# Mutating a nanobody against a Chloroflexota single-stranded DNA-binding protein

The target is a single-stranded DNA-binding protein from Chloroflexota, possibly one domain of it: MSWNNDCRFIGNITHPPHFQRVGESRLPFLRLYLAVDDGREHTAYVRVVAYGDVALLTYPYLQAGSKIMVQARYRQRRRHDRNEKVHEFVADHIVFIDKIDWERGDAARARLQAAQEVSLAGGL

The binder starts as this nanobody: QVQLVESGGALVQPGGSLRLSCAASGFTSSTRIYRWYRQAPGKEREWVAGMMSSGINASYEDSVKGRFTISRDDARNTVYLQMNSLKPEDTAVYYCNVESSGQYWGQGTQVTVSS

Structures and binding changes alike are a model's predictions for each variant, not measurements. Residues are numbered sequentially along each chain, without an antibody numbering scheme.

The site on the target includes helical residues Asp53, Leu57, Trp102 and Arg109, loop residue Tyr61, and a strand from His93 to Phe96 that leads into a loop from Ile97 to Ile100. The binder's CDR2 loop faces the aromatic residues, while CDR1 and CDR3 lie by target Asp53, Leu57 and Arg109. Each step is compared with the parent sequence, the best design so far.

## Step 1: Asn57Thr/Ser59Val

Asn57Thr/Ser59Val, in CDR2, is predicted to be deleterious and is dropped. In the parent sequence, Asn57 hydrogen-bonds to the backbone of target Phe96, and Ser59 rests against target Trp102. Both replacements branch close to the backbone, which may fit poorly, but the variant cannot be placed reliably enough to tell.

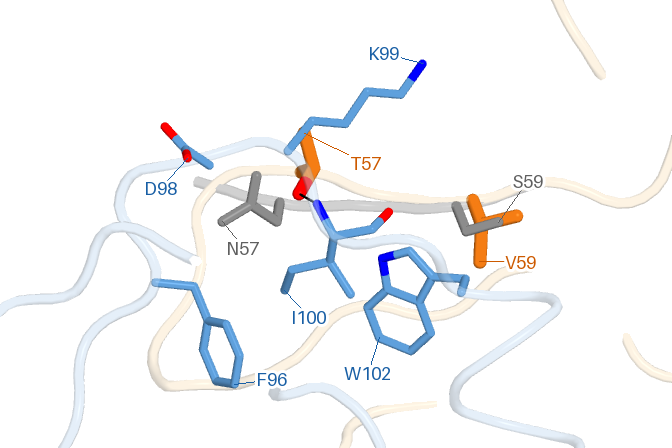
Asn57Thr/Ser59Val near target Phe96 and Trp102, with old side chains gray, new ones orange and target residues blue. Here and below, any dashes link polar atoms that lie close in one sampled model; the text counts only contacts that most of the models share.

## Step 2: Arg35Asp/Ser100Tyr

Arg35Asp/Ser100Tyr is inferior by the score, so the parent sequence stays. Arg35 in CDR1 sits near target Arg109, making a charge reversal look attractive. However, Ser100 in CDR3 hydrogen-bonds to target Asp53, a geometry that tyrosine may be too long to reproduce. The variant's pose is uncertain, and neither mutation can be blamed alone.

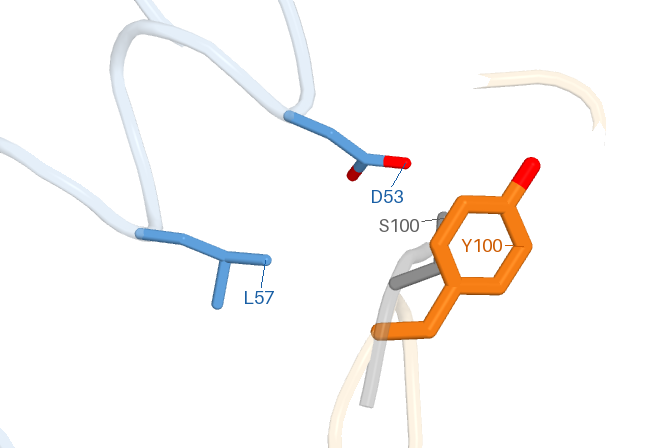
Ser100Tyr beside target Asp53 and Leu57.

## Step 3: Gln103Asp

Gln103Asp, in CDR3, is predicted to be neutral and is not kept. The glutamine only grazes target Arg109, and the aspartate makes no lasting contact. A complementary charge probably offers little when its side chain falls short.

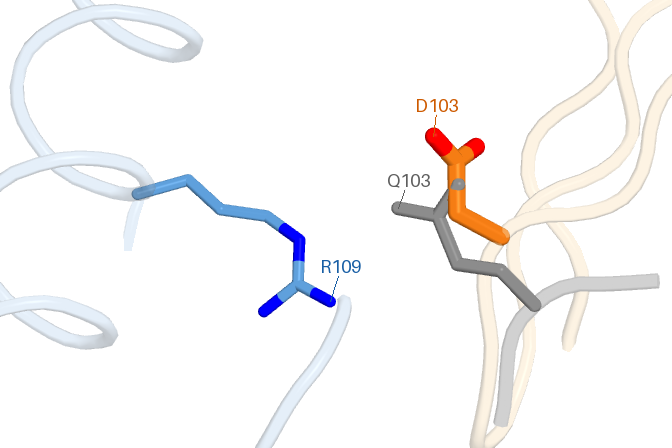
Gln103Asp with target Arg109.

## Step 4: Asn57Ile/Ser59Ala

With Asn57Ile/Ser59Ala, the nanobody is predicted to bind more weakly, and the pair is discarded. Isoleucine's side chain cannot replace the hydrogen bond to target Phe96, and alanine offers target Trp102 less than serine does. With no dependable pose, these explanations remain tentative.

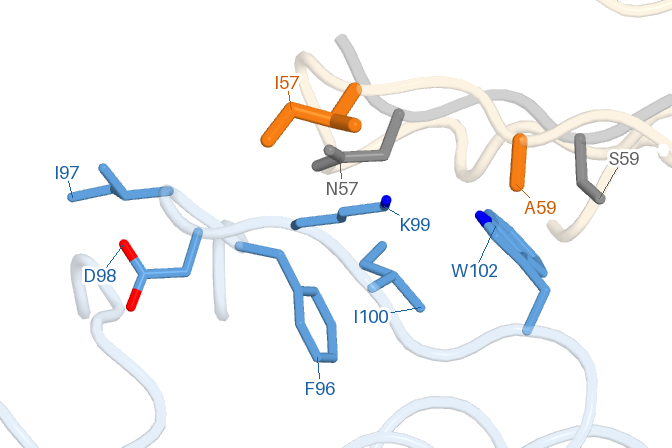
Asn57Ile/Ser59Ala near target Phe96, Ile97 and Trp102.

## Step 5: Asn57Ile/Glu99Val

Asn57Ile/Glu99Val is about level with the parent sequence by the score and does not replace it. Ile57 trades the bond to target Phe96 for packing against target Ile97. In CDR3, Val99 still touches target Arg109 but gives up the salt bridge and the contact with target Leu57, while binder Arg35 gains contact with target Trp102. New packing may offset the lost polar interactions.

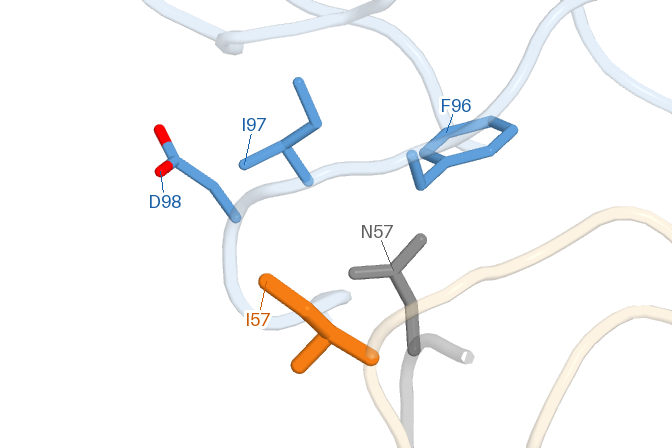
Asn57Ile by target Phe96, Ile97 and Asp98, with the old binder laid onto the new pose.

## Step 6: Asn57Pro

Asn57Pro is predicted to be deleterious and is set aside. No trustworthy complex emerges. Proline removes the amide that bonds to target Phe96 and also restricts the backbone, so it may distort CDR2.

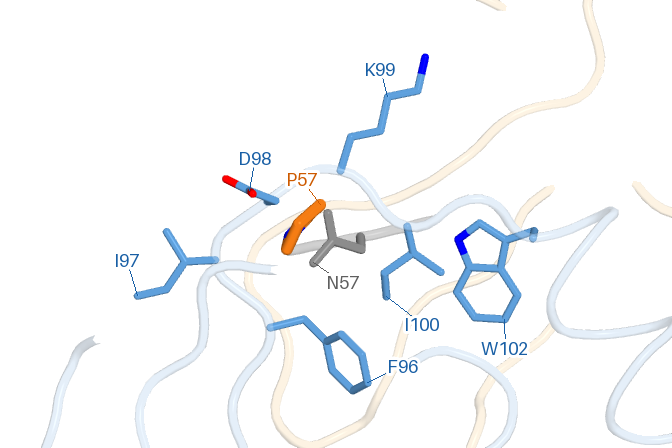
Asn57Pro near target Phe96, Ile100 and Trp102.

## Step 7: Thr31Tyr

Thr31Tyr, in CDR1, leaves predicted binding about unchanged and is not adopted. Threonine lies against target Leu57, whereas tyrosine reaches target Val54, Thr58 and His93 and hydrogen-bonds to the backbone of target Ile94. Binder Glu99 gains a hydrogen bond to target Gln113 but leaves target Leu57. Additional contacts do not necessarily make a better design.

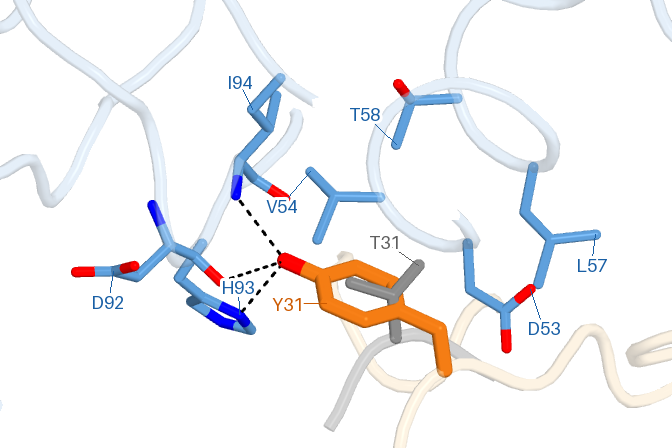
Thr31Tyr among target Val54, Leu57, Thr58, His93 and Ile94.

## Step 8: Arg32Tyr/Met52Asn

By the score, Arg32Tyr/Met52Asn is inferior, and it goes no further. Arg32 in CDR1 only brushes target Leu57, but Met52 in CDR2 nestles among target Thr58, Tyr61, Phe96, Ile100 and Trp102. A short, polar asparagine may fill that largely hydrophobic patch poorly, although the pose is unresolved and either mutation could be responsible.

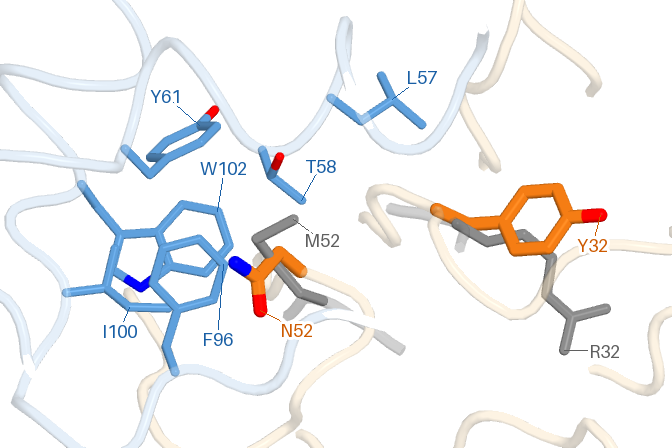
Arg32Tyr/Met52Asn with target Leu57, Tyr61, Phe96 and Trp102.

## Step 9: Met52His

Met52His is predicted to bind far more tightly and becomes the parent sequence. Histidine keeps methionine's contacts with target Tyr61, Phe96 and Trp102 and adds a hydrogen bond to the backbone of target Leu57. Its ring plausibly suits aromatic neighbors while offering a precisely directed polar group.

Nearby, binder Ser54 gains packing and a backbone-to-backbone hydrogen bond with target Phe96, and Ile56 meets target Lys99. Although binder Ile33 loses touch with target Leu57, CDR2 as a whole appears better seated.

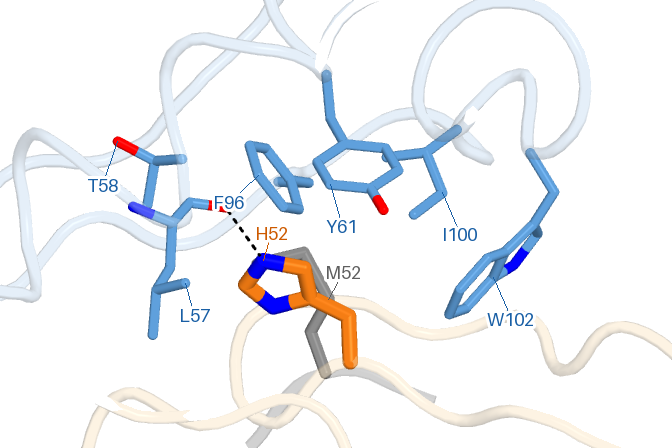
Met52His amid target Leu57, Tyr61, Phe96 and Trp102.

## Step 10: Ser54Trp

Ser54Trp, in CDR2, is predicted to be strongly deleterious and is rejected. Serine hydrogen-bonds to the target backbone at Ile94 and Phe96, whereas tryptophan merely skims target Ile94 and Val95. Binder His52 also loses its bond to target Leu57. The bulky ring probably pries the loop away from the strand.

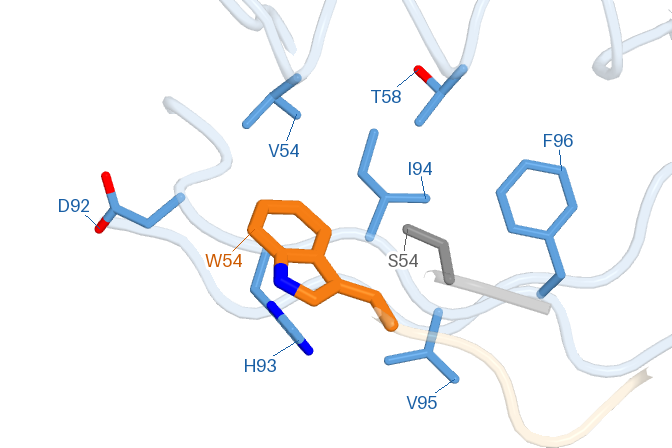
Ser54Trp beside target Ile94, Val95 and Phe96.

## Step 11: Asn57Lys

Much weaker binding is predicted for Asn57Lys, so asparagine stays. In the current parent sequence, Asn57 touches target Lys99, hydrogen-bonds to the backbone of target Ile100, and bonds through its own backbone to target Trp102. Lysine retains only the contact with target Lys99, a potentially repulsive neighbor. Binder Ile56 shifts from target Lys99 to Val95, and binder Ser100 and Ser101 lose their bonds to target Asp53, suggesting a wider disturbance.

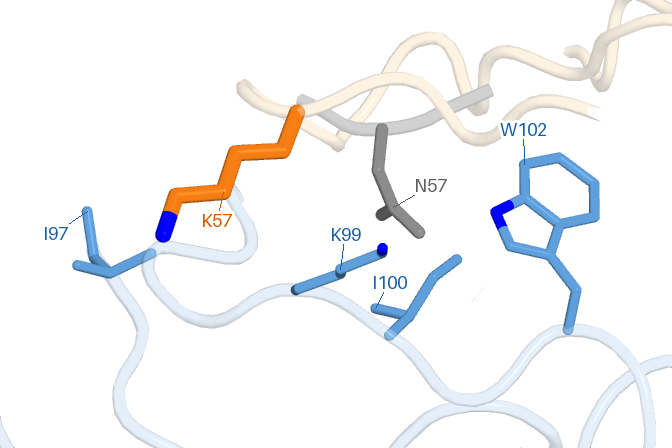
Asn57Lys near target Lys99, Ile100 and Trp102.

## Step 12: Thr31Trp

Thr31Trp is far inferior by the score and is dropped. Threonine now fits against target Asp53, Val54 and Leu57, while the variant has no convincing pose. Since tyrosine is tolerated in step 7, bulk alone is an incomplete explanation: tryptophan's shape or the changed parent sequence may matter.

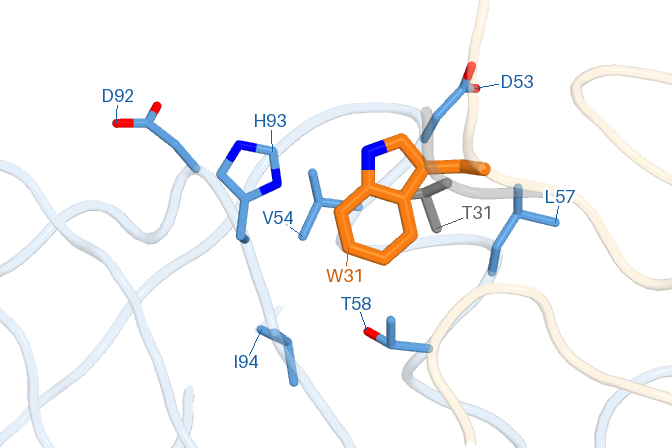
Thr31Trp with target Asp53, Val54 and Leu57.

## Step 13: Ile56Trp

Ile56Trp, in CDR2, is predicted to be beneficial and joins Met52His in the parent sequence. Tryptophan preserves isoleucine's packing against target Asp98 and Lys99 and adds a hydrogen bond to the backbone of target Ile97. This target loop seems to have room for a broad ring, which also brings a hydrogen-bond donor that isoleucine's side chain lacks.

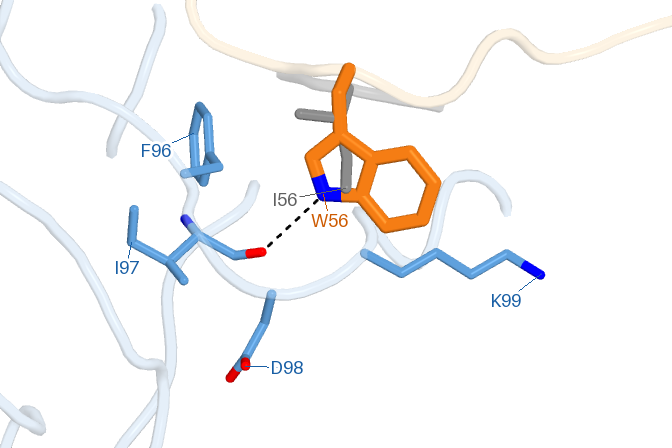
Ile56Trp alongside target Ile97, Asp98 and Lys99.

## Step 14: Glu99Trp

The Glu99Trp variant is predicted to bind more weakly and is not retained. Tryptophan touches target Leu57 and Arg109 as glutamate does, but cannot form the salt bridge. Binder Trp56 also loses contact with target Asp98. The missing charge is a likely cost, one that other changes may have offset in step 5.

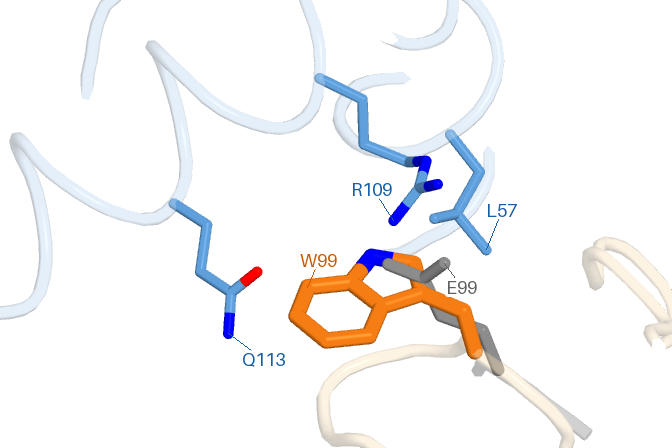
Glu99Trp near target Leu57, Arg109 and Gln113.

## Step 15: Ser29Thr

Ser29Thr, in CDR1, is predicted to be neutral, leaving the parent sequence in place. Simple contact with target Asp53 becomes a hydrogen bond, while binder Trp56 slips off target Asp98. These changes may cancel, or both may matter little.

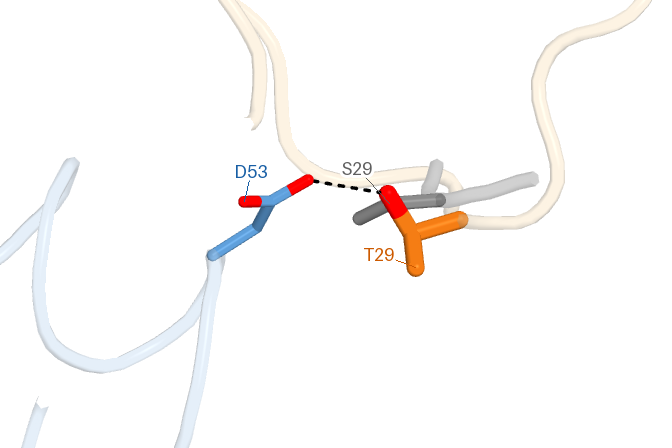
Ser29Thr next to target Asp53.

## Step 16: Gly55Asp

Gly55Asp, in CDR2, is markedly inferior by the score and is discarded. Glycine hardly meets target Phe96 and Ile100, whereas aspartate presses against both, putting a charge on a hydrophobic surface. Binder His52 loses a contact with target Ile100, and Trp56 loses its bond to target Ile97. These costs apparently outweigh binder Arg35 leaving target Arg109 for a salt bridge with target Asp106.

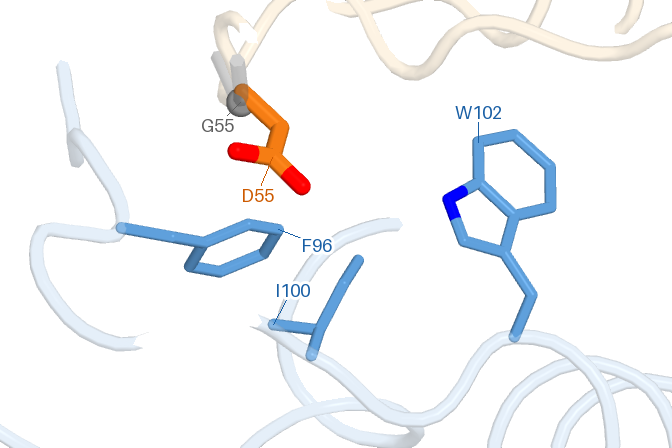
Gly55Asp by target Phe96, Ile100 and Trp102.

## Step 17: Gly50Ser/Ser54Val

Gly50Ser/Ser54Val is superior by the score, and both CDR2 mutations are kept. Ser50 rests on target Trp102, which glycine scarcely reaches. Binder Val54 exchanges serine's hydrogen bond to target Ile94 for packing, while preserving the contact and backbone pairing with target Phe96. Binder His52 gains packing against target Leu57. Modest additions of volume seem to improve the fit, though neither mutation is tested alone.

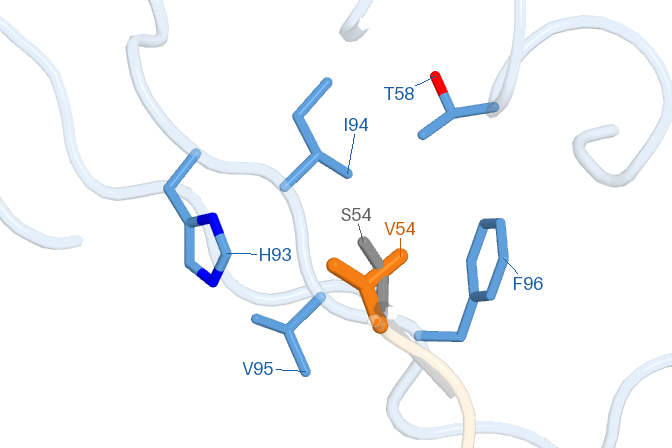
Ser54Val beside target Ile94, Val95 and Phe96.

## What the target wants from a binder

The best design carries Gly50Ser/Met52His/Ser54Val/Ile56Trp, has a confidently modelled interface, and is predicted to bind far more tightly than the start.

Its sequence is: QVQLVESGGALVQPGGSLRLSCAASGFTSSTRIYRWYRQAPGKEREWVASMHSVGWNASYEDSVKGRFTISRDDARNTVYLQMNSLKPEDTAVYYCNVESSGQYWGQGTQVTVSS

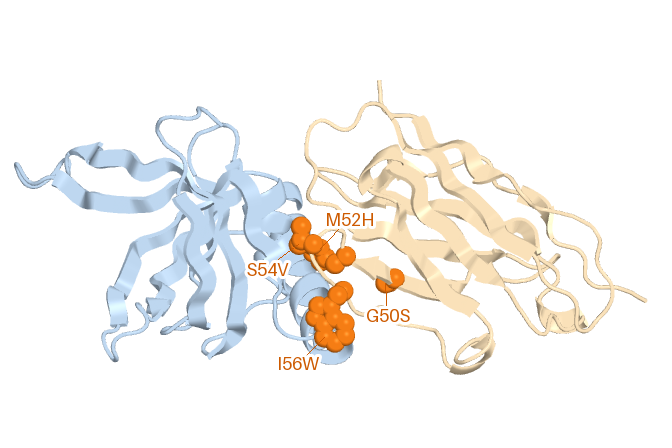
The whole complex, with the target pale blue, the binder pale orange and the Gly50Ser/Met52His/Ser54Val/Ile56Trp side chains as orange spheres.

The predictions favor an interface carried by CDR2, combining close packing with hydrogen bonds to the target backbone. The clearest preferences are histidine at binder position 52, among the target's aromatic residues, and tryptophan at 56, along the target loop. Compact side chains at 50 and 54 are favored together, as is keeping glycine at 55 and asparagine at 57. Around this core, binder Thr31 supplies packing, Glu99 pairs with target Arg109, and Ser100 and Ser101 bond to target Asp53.

The predictions argue against tryptophan at binder positions 31, 54 and 99, aspartate at 55, and lysine or proline at 57. They favor added bulk where it leaves CDR2's hydrogen bonds to the target backbone largely intact.